Nanobody substitutions against a Bacteroidota Fic family protein

The target was a Fic family protein from Bacteroidota: MFPAARFLQVSMIEFENEILNNLLDKYEKFDSVFLTDIARVHAELLYIHPFREGNGRTARLLLNLMLRKNGWEILDFTKMNEELFEKYIFAVQSASMKNYQPMIEVIELLL

The starting nanobody, numbered sequentially along its chain, was: QVQLVESGGGLVQPGRSLRLSCAASGYNISDEIMAWYRQAPGKQRELVASINDGGITSYADSVKGRFTISRDNGKNTVYLQMNSLKPEDTAVYYCNVLGWPYWGQGTQVTVSS

Backbone model:
Amino acid sequence: MFPAARFLQVSMIEFENEILNNLLDKYEKFDSVFLTDIARVHAELLYIHPFREGNGRTARLLLNLMLRKNGWEILDFTKMNEELFEKYIFAVQSASMKNYQPMIEVIELLL
Amino acid sequence: QVQLVESGGGLVQPGRSLRLSCAASGYNISDEIMAWYRQAPGKQRELVASINDGGITSYADSVKGRFTISRDNGKNTVYLQMNSLKPEDTAVYYCNVLGWPYWGQGTQVTVSS
């Protein structure tokens, strides 16, 4: 019951048009606008799941690239423990309903 | 073609055990956060257990201490060991990659009181 390749292609086009193309070229502040945008990118890539493997790793890498591009420290995913893992799971589920605040909290805890 | 196929369900008496399997084909799950969910009749699907690529696990309070999630990346498979089963564990059980919106058929677990 997995989607046809044609559905994945359309989803990636929508991701590009609706999310990636609306990102700012440069974020001057580490604020809710920036945090919401990186949380959206992270969560939507996980949702679309476009690669045969490494989607989680790629989503985490993209988060860190966006942070670095804008002059901020990257996240340390080695801080992940059982408590933070529970929060991350909740954050991914919340993002599927377009509520990105839990993901923002996880991002802040991993800094 | 990517498939996640759940198996191992059945009808069991309270207090007994079952082991569910989730075999993935066409997709390498070794780097993924994998999860088991369940859906009882008339209820929303709920998360039961999760495991990340480093082996860190998380469980719903209702199953903590009774259920164990594990993975065998060499077999591209995730397991759910369910001990001390209760009637309220009756549901269709699904596995999935965390965040992925597509679902398989699931496997039915029925715990008869």
């Amino acid at each position: 019951m997995f989607p046809a390749a044609r559905f994945l292609q359309v989803s990636m086009i929508e991701f590009e048009n609706e999310i990636l193309n609306n990102l700012l070229d440069k974020y001057e502040k580490f604020d809710s606008v920036f945090l919401t945008d990186i949380a959206r990118v992270h969560a939507e890539l996980l949702y679309i799941h476009p690669f045969r493997e490494g989607n989680g790793r790629t989503a985490r890498l993209l988060l860190n690239l966006m942070l670095r591009k804008n002059g901020w420290e990257i996240l340390d995913f080695t801080k992940m423990n059982e408590e933070l893992f529970e929060k991350y799971i909740f954050a991914v589920q919340s993002a599927s309903m377009k509520n990105y605040q839990p993901m923002i909290e996880v991002i802040e805890l991993l800094l | 073609q990517v498939q996640l196929v759940e198996s191992g369900g059945g009808l069991v008496q309270p207090g007994r055990s079952l082991r569910l399997s989730c075999a993935a084909s066409g997709y390498n799950i070794s780097d993924e956060i994998m999860a088991w969910y369940r859906q009882a009749p008339g209820k929303q699907r709920e998360l039961v257990a999760s495991i990340n690529d480093g082996g860190i696990t998380s469980y719903a309070d209702s199953v903590k201490g009774r259920f164990t999630i594990s993975r065998d990346n060499g077999k591209n498979t995730v397991y759910l060991q369910m001990n001390s089963l209760k009637p309220e564990d009756t549901a269709v059980y699904y596995c999935n990659v965390l965040g992925w919106p597509y679902w398989g058929q699931g496997t039915q677990v029925t715990v008869s009181s």

All structures and effects on binding reported here were computed, not measured in an experiment.

Trial 1 combined p.Ile56Asn/p.Thr57Ile/p.Pro101Phe and gave a poorer predicted binder than the starting design, which remained the reference. In CDR2, Ile56 had rested against target Met80, Asn81, Glu82 and Phe85, whereas the polar asparagine kept only Phe85. Binder residue 57 stayed at the margin. In CDR3, Phe101 extended the contact with target Tyr47 to Pro3, Phe7 and Ile48. Lost hydrophobic cover at position 56 may have outweighed that gain, although the substitutions were not separated.

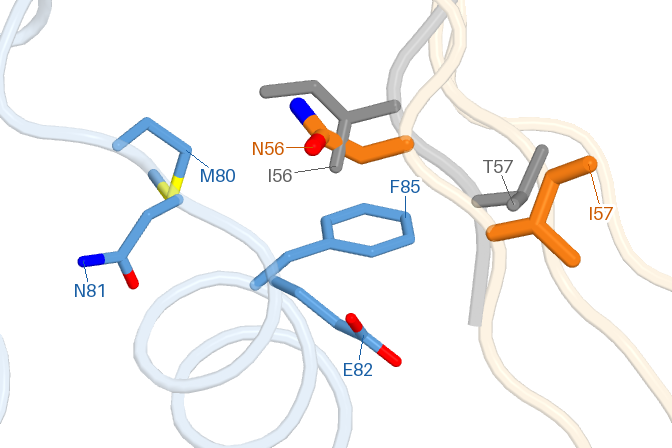
Binder p.Ile56Asn/p.Thr57Ile beside target Met80, Asn81, Glu82 and Phe85, with old side chains in gray, new ones in orange and target residues in blue. Dashes in these pictures mark polar contacts in a single prediction; the discussion ignores those that don't recur across predictions.

Trial 2, p.Ser50Trp in CDR2, was predicted to bind much worse. The small serine had fitted against target Phe85 and Ile89, and with tryptophan the nanobody could not be placed reliably on the target. The indole probably needed more room than this helical surface allowed.

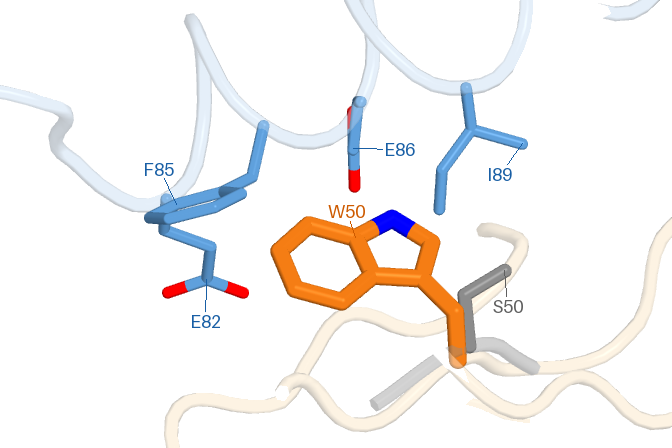
Binder p.Ser50Trp with target Glu82, Phe85, Glu86 and Ile89.

With p.Asn52Leu/p.Thr57Ile/p.Gly99Ala, trial 3 produced a poorer predicted binder. Leu52 in CDR2 met target Phe85 just as asparagine had, and binder residues 57 and 99 still only grazed the surface. Elsewhere, binder Asp53 lost its salt bridge to target Arg60, and the CDR1 hydrogen bonds rearranged. The added hydrophobic groups seemed to bring little new packing, but no single one could be blamed.

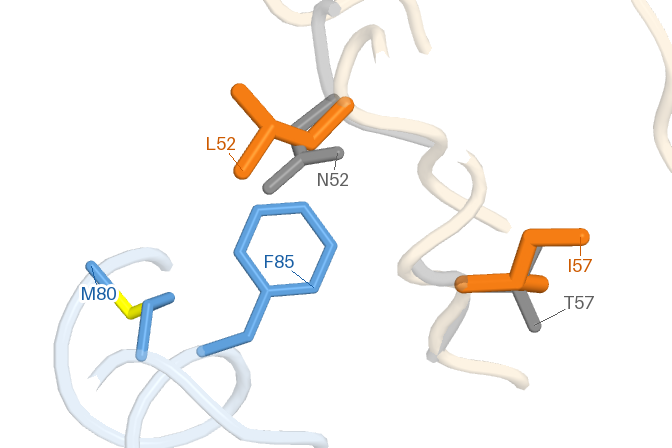
Binder p.Asn52Leu/p.Thr57Ile near target Met80 and Phe85.

Trial 4 introduced p.Tyr27Thr in CDR1, and the design was predicted to bind about as well as the reference. Tyrosine had hydrogen-bonded to target His49 and Asn55 and lain against His49, Arg52 and Glu53. Threonine replaced all this with a hydrogen bond to the backbone of target Arg52, which may have compensated for the missing ring. The substitution was not kept.

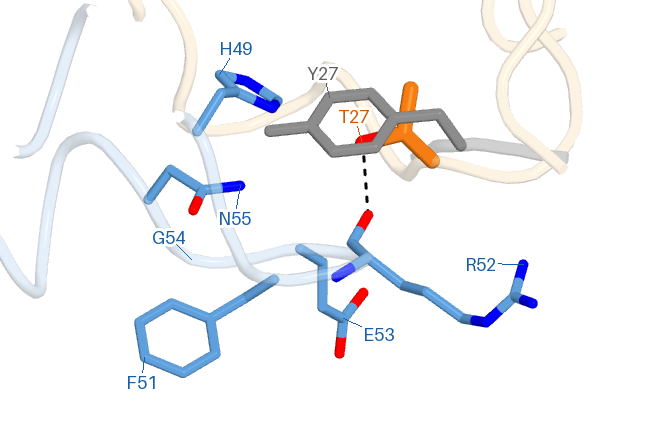
Binder p.Tyr27Thr among target His49, Arg52, Glu53 and Asn55.

In trial 5, p.Asn28Ser/p.Asp53Ser/p.Gly99Asn gave a comparable predicted binder, and the reference stood. Ser28 in CDR1 kept the main-chain hydrogen bond to target Arg52 but let go of Glu53, while Ser53 in CDR2 gave up the salt bridge to target Arg60. Asn99 in CDR3 reached target Val92 and Gln93 and hydrogen-bonded to Ser96 and the Val92 backbone. Gains and losses may have cancelled.

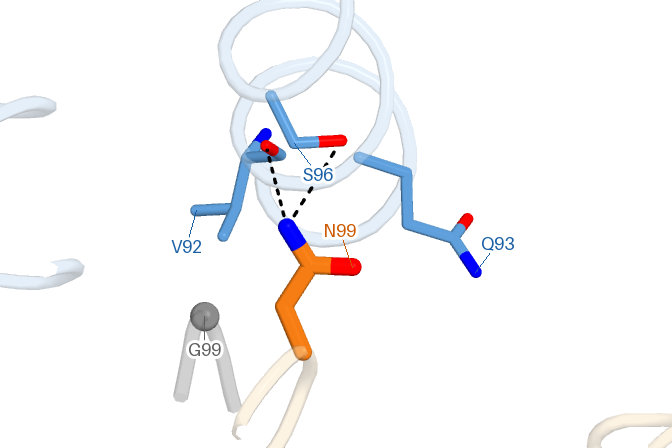
Binder p.Gly99Asn with target Val92, Gln93 and Ser96.

Trial 6 made p.Ile56Tyr alone and was predicted to bind worse. The tyrosine still met target Asn81, Glu82 and Phe85 but no longer touched Met80, and binder Asn28 lost its main-chain bond to target Arg52. A branched aliphatic side chain apparently suited the patch around the methionine better than a large, flat ring.

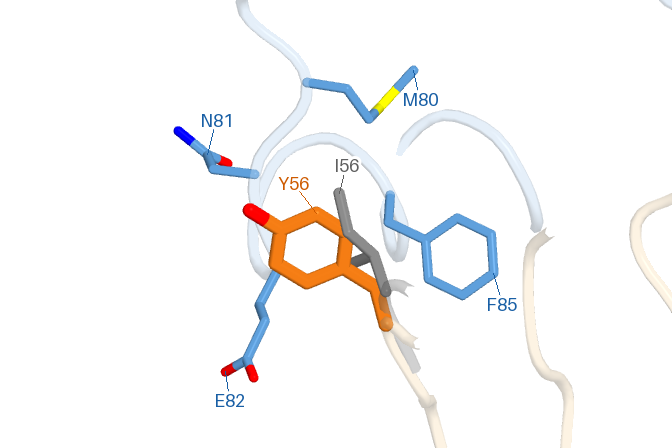
Binder p.Ile56Tyr beside target Met80, Asn81, Glu82 and Phe85.

Trial 7, p.Trp100Pro in CDR3, gave a better predicted binder and became the reference. Tryptophan had leaned on target Phe2 and His49, while proline settled against Phe7 and Tyr47. In CDR1, Glu32 exchanged its hydrogen bond to target His49 for bonds to Asn55 and the Gly54 backbone, and binder Tyr27 released target Asn55. Proline restricts the backbone and sits well against aromatic rings, so the gain may have come from loop shape, from the new packing or from the CDR1 rearrangement.

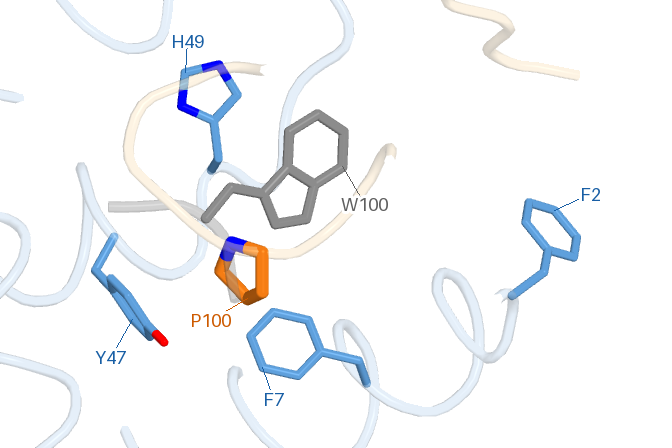
Binder p.Trp100Pro with target Phe2, Phe7, Tyr47 and His49.

Trial 8 added p.Leu98Ile to the new reference and was predicted to bind about equally well. Both isomers contacted target Ile89 and Val92 from CDR3, although the main-chain hydrogen bond to target Gln93 disappeared. This hydrophobic patch seemed to tolerate either branching pattern. Leucine was retained.

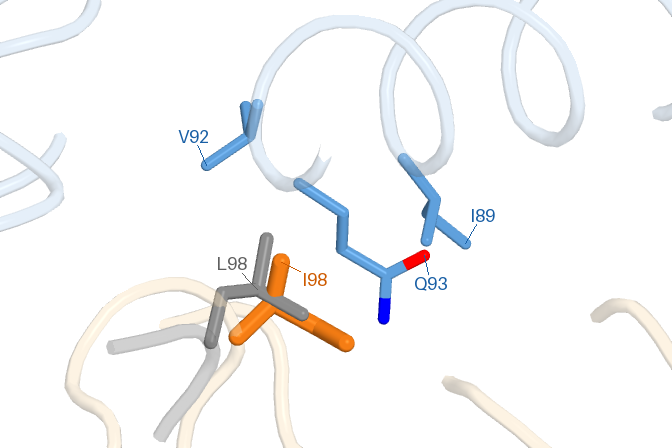
Binder p.Leu98Ile near target Ile89, Val92 and Gln93.

The design in trial 9, p.Ile56Val/p.Gly99Ile/p.Pro100Trp, was a poorer predicted binder. The shorter Val56 missed target Met80, while binder Ile99 gained contact with target Tyr47, Val92 and Gln93. The restored Trp100 returned to target Phe2 and His49, and binder Glu32 moved back to that histidine. Undoing the proline plausibly accounted for part of the decline, leaving the worth of Ile99 unresolved.

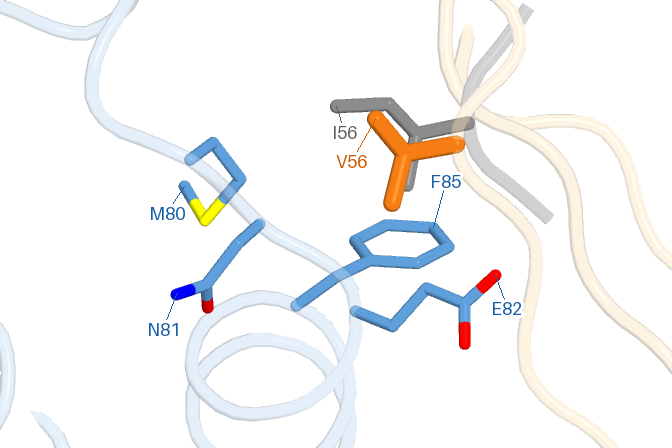
Binder p.Ile56Val with target Met80, Asn81, Glu82 and Phe85.

After p.Asn28Thr in trial 10, the nanobody was a similar predicted binder, and the reference did not change. Threonine reproduced the asparagine's main-chain bond to target Arg52 as well as its hydrogen bond and packing with Glu53. Either small polar side chain appeared adequate here.

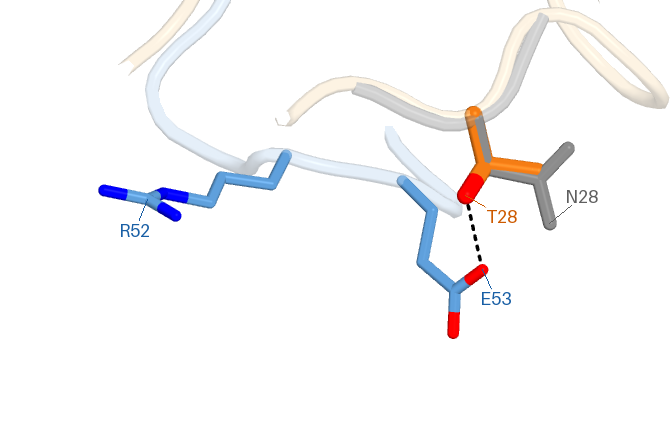
Binder p.Asn28Thr beside target Arg52 and Glu53.

Trial 11 brought together p.Glu32Asp/p.Ile56Asn/p.Leu98Tyr and was predicted to bind far worse. No dependable model of the complex emerged, so only the former contacts offered clues. Binder Glu32 had reached the backbone of target Gly54, Asn55 and Gly56, perhaps too far for aspartate. Asn56 removed hydrophobic surface facing target Met80, and Tyr98 put a bulky ring where leucine had met target Ile89 and Val92. Any of these could have contributed.

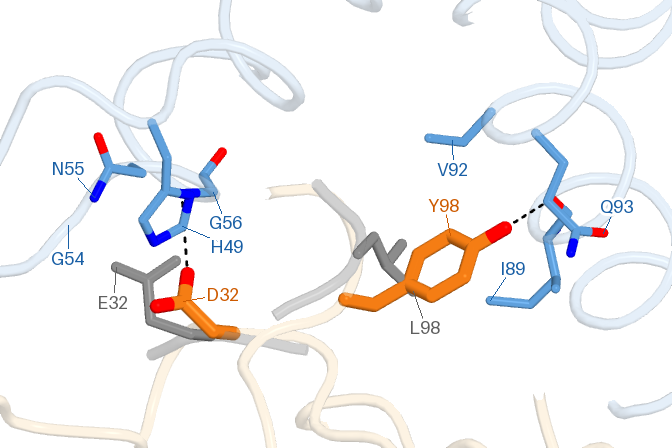
Binder p.Glu32Asp/p.Leu98Tyr with target His49, Gly54, Asn55, Gly56, Ile89 and Val92.

Trial 12, p.Tyr27Val/p.Asp53Ser/p.Val97Arg, yielded a much poorer predicted binder. Val27 touched target Arg52 but not His49, and Ser53 lost the salt bridge to target Arg60. In CDR3, Arg97 stayed against target His49 and bonded to the Arg52 backbone, while binder Asn28 lost its own bond there. A positive charge so near a target arginine may have been unfavorable, but it was not tested alone.

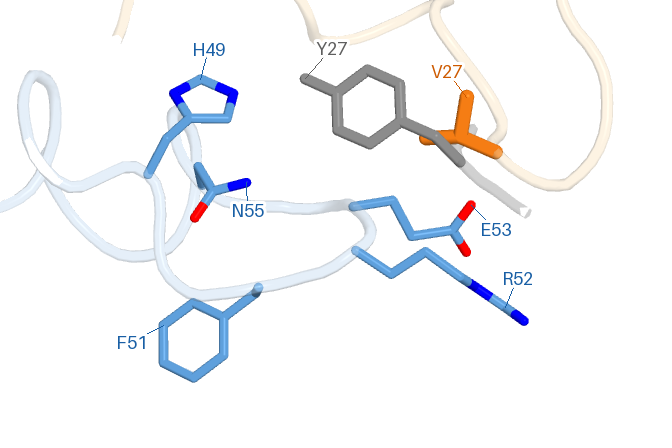
Binder p.Tyr27Val among target His49, Phe51, Arg52, Glu53 and Asn55.

With p.Tyr27Lys, the design in trial 13 was predicted to bind worse. Lysine lay along target Phe2 and Arg52 and hydrogen-bonded to the Phe51 and Arg52 backbone, in place of the tyrosine's bond to His49. Meanwhile, binder Asn28 and Glu32 lost bonds to the backbone of target Arg52, Gly54 and Asn55. The new contacts seemed to come at the expense of neighboring ones in CDR1.

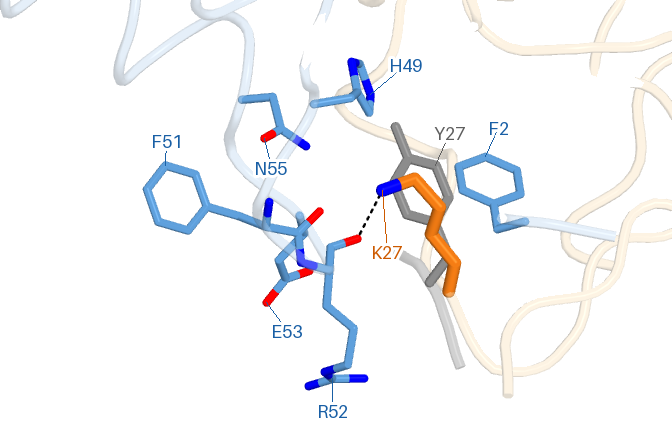
Binder p.Tyr27Lys with target Phe2, His49, Phe51 and Arg52.

Trial 14 removed only a hydroxyl, through p.Tyr27Phe, and gave a poorer predicted binder. The ring remained against target Arg52 but lost His49, and binder Glu32 left the backbone of target Gly54 to Gly56 for His49. Together with the tolerated threonine, this suggested that a hydroxyl at position 27 mattered more than a ring, although threonine had been tried on the earlier reference.

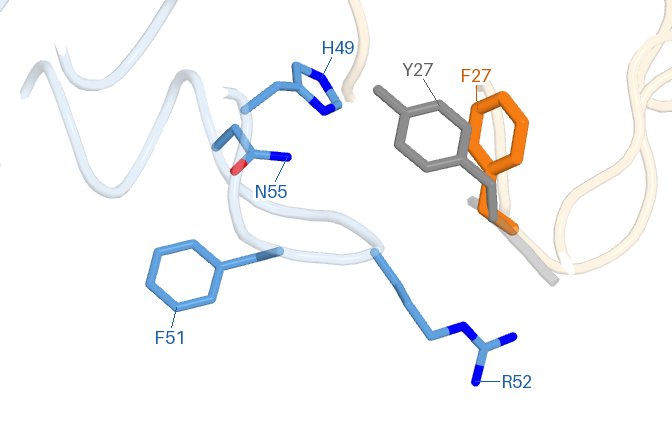
Binder p.Tyr27Phe beside target His49, Phe51, Arg52 and Asn55.

In trial 15, p.Tyr27Asn/p.Ser50Thr/p.Pro101Tyr was predicted to bind much worse. Asn27 traded target His49 for a bond to the Arg52 backbone, and binder Asn28 and Glu32 again lost bonds to the target main chain. Thr50 kept the contacts with target Phe85 and Ile89, while Tyr101 pressed against target Phe7, Tyr47 and Ile48. The contacts did not readily explain so large a drop, though a disturbed CDR1 and crowding at position 50 were both possible.

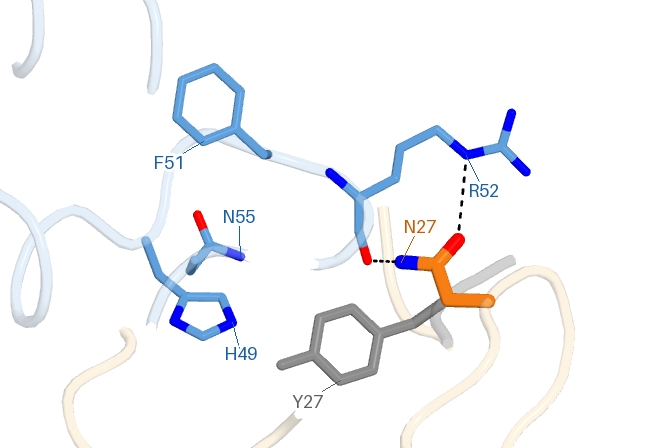
Binder p.Tyr27Asn near target His49, Phe51, Arg52 and Asn55.

Trial 16 carried p.Asp31Glu/p.Ser50Leu/p.Pro100Asp and was a far poorer predicted binder. Its placement on the target was too uncertain to read contacts from. In the reference, Asp31 of CDR1 had formed a salt bridge with target Arg57, whose geometry a longer acid might have altered. Leu50 added bulk facing target Phe85 and Ile89, and Asp100 put a charge where proline had met target Phe7 and Tyr47. Their separate costs remained unknown.

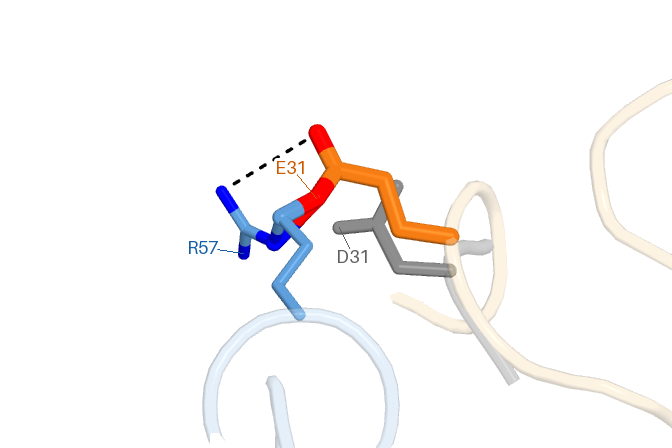
Binder p.Asp31Glu with target Arg57.

Trial 17, p.Ser50Ala/p.Ser58Ala/p.Gly99Val, was predicted to bind better and became the reference. In CDR2, Ala50 kept target Phe85 but not Ile89, and Ala58 touched target Glu86 as well as Phe85. Where glycine had only brushed target Tyr47, Val99 nestled against Leu46, Tyr47 and Val92. CDR1 also shifted, with Tyr27 and Asn28 releasing target Arg52. Small nonpolar groups beside the phenylalanine and fuller packing under CDR3 were both plausible causes, and neither was isolated.

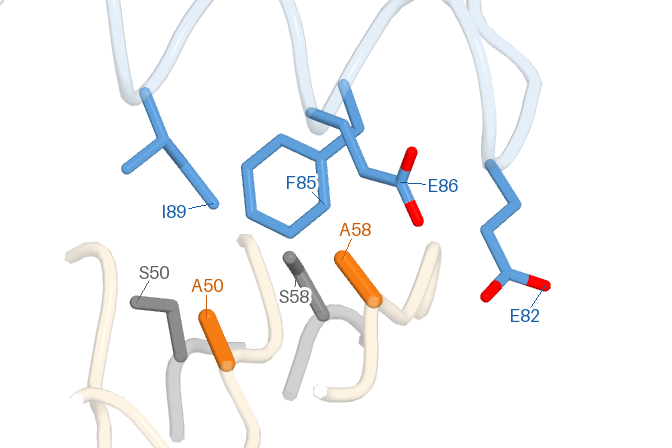
Binder p.Ser50Ala/p.Ser58Ala beside target Glu82, Phe85, Glu86 and Ile89.

The best design overall carried p.Ser50Ala/p.Ser58Ala/p.Gly99Val/p.Trp100Pro. It was a much better predicted binder than the starting nanobody, and its interface was modelled with confidence.

Its sequence was: QVQLVESGGGLVQPGRSLRLSCAASGYNISDEIMAWYRQAPGKQRELVAAINDGGITAYADSVKGRFTISRDNGKNTVYLQMNSLKPEDTAVYYCNVLVPPYWGQGTQVTVSS

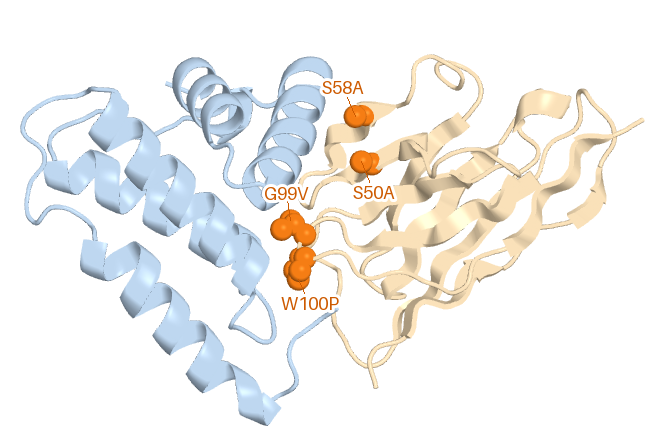
The whole final complex, with the target in pale blue, the binder in pale orange and the side chains that differ from the start as orange spheres.

Against this target, the predictions favored compact, mostly nonpolar side chains along the helix bearing Phe85, Tyr88, Ile89 and Val92. Binder Ile33, Ala50, Asn52, Ile56 and Ala58 gathered around target Phe85. Position 50 did best when small, and position 56 as isoleucine, the only residue tried there that reached target Met80. In CDR3, the predictions accepted leucine or isoleucine at 98 and favored proline over tryptophan at 100, where it finally lay against target Phe2 and His49. Valine at 99 was favored in company with the alanines at 50 and 58.

On the polar side of the site, from target His49 to Arg60, the favored design offered hydrogen bonds and acids. Binder Tyr27 and Glu32 bonded to target His49, Asn28 to target Glu53, and Asp31 and Asp53 paired with target Arg57 and Arg60, respectively. Threonine was tolerated at binder position 27 or 28.

The predictions argued most directly against tryptophan at binder position 50, tyrosine at 56, and lysine or phenylalanine at 27. Threonine or leucine at 50, altered acid lengths at 31 or 32, arginine at 97, aspartate at 100 and aromatic rings at 98 or 101 appeared only in combinations predicted to bind worse, so they warranted caution without being individually ruled out.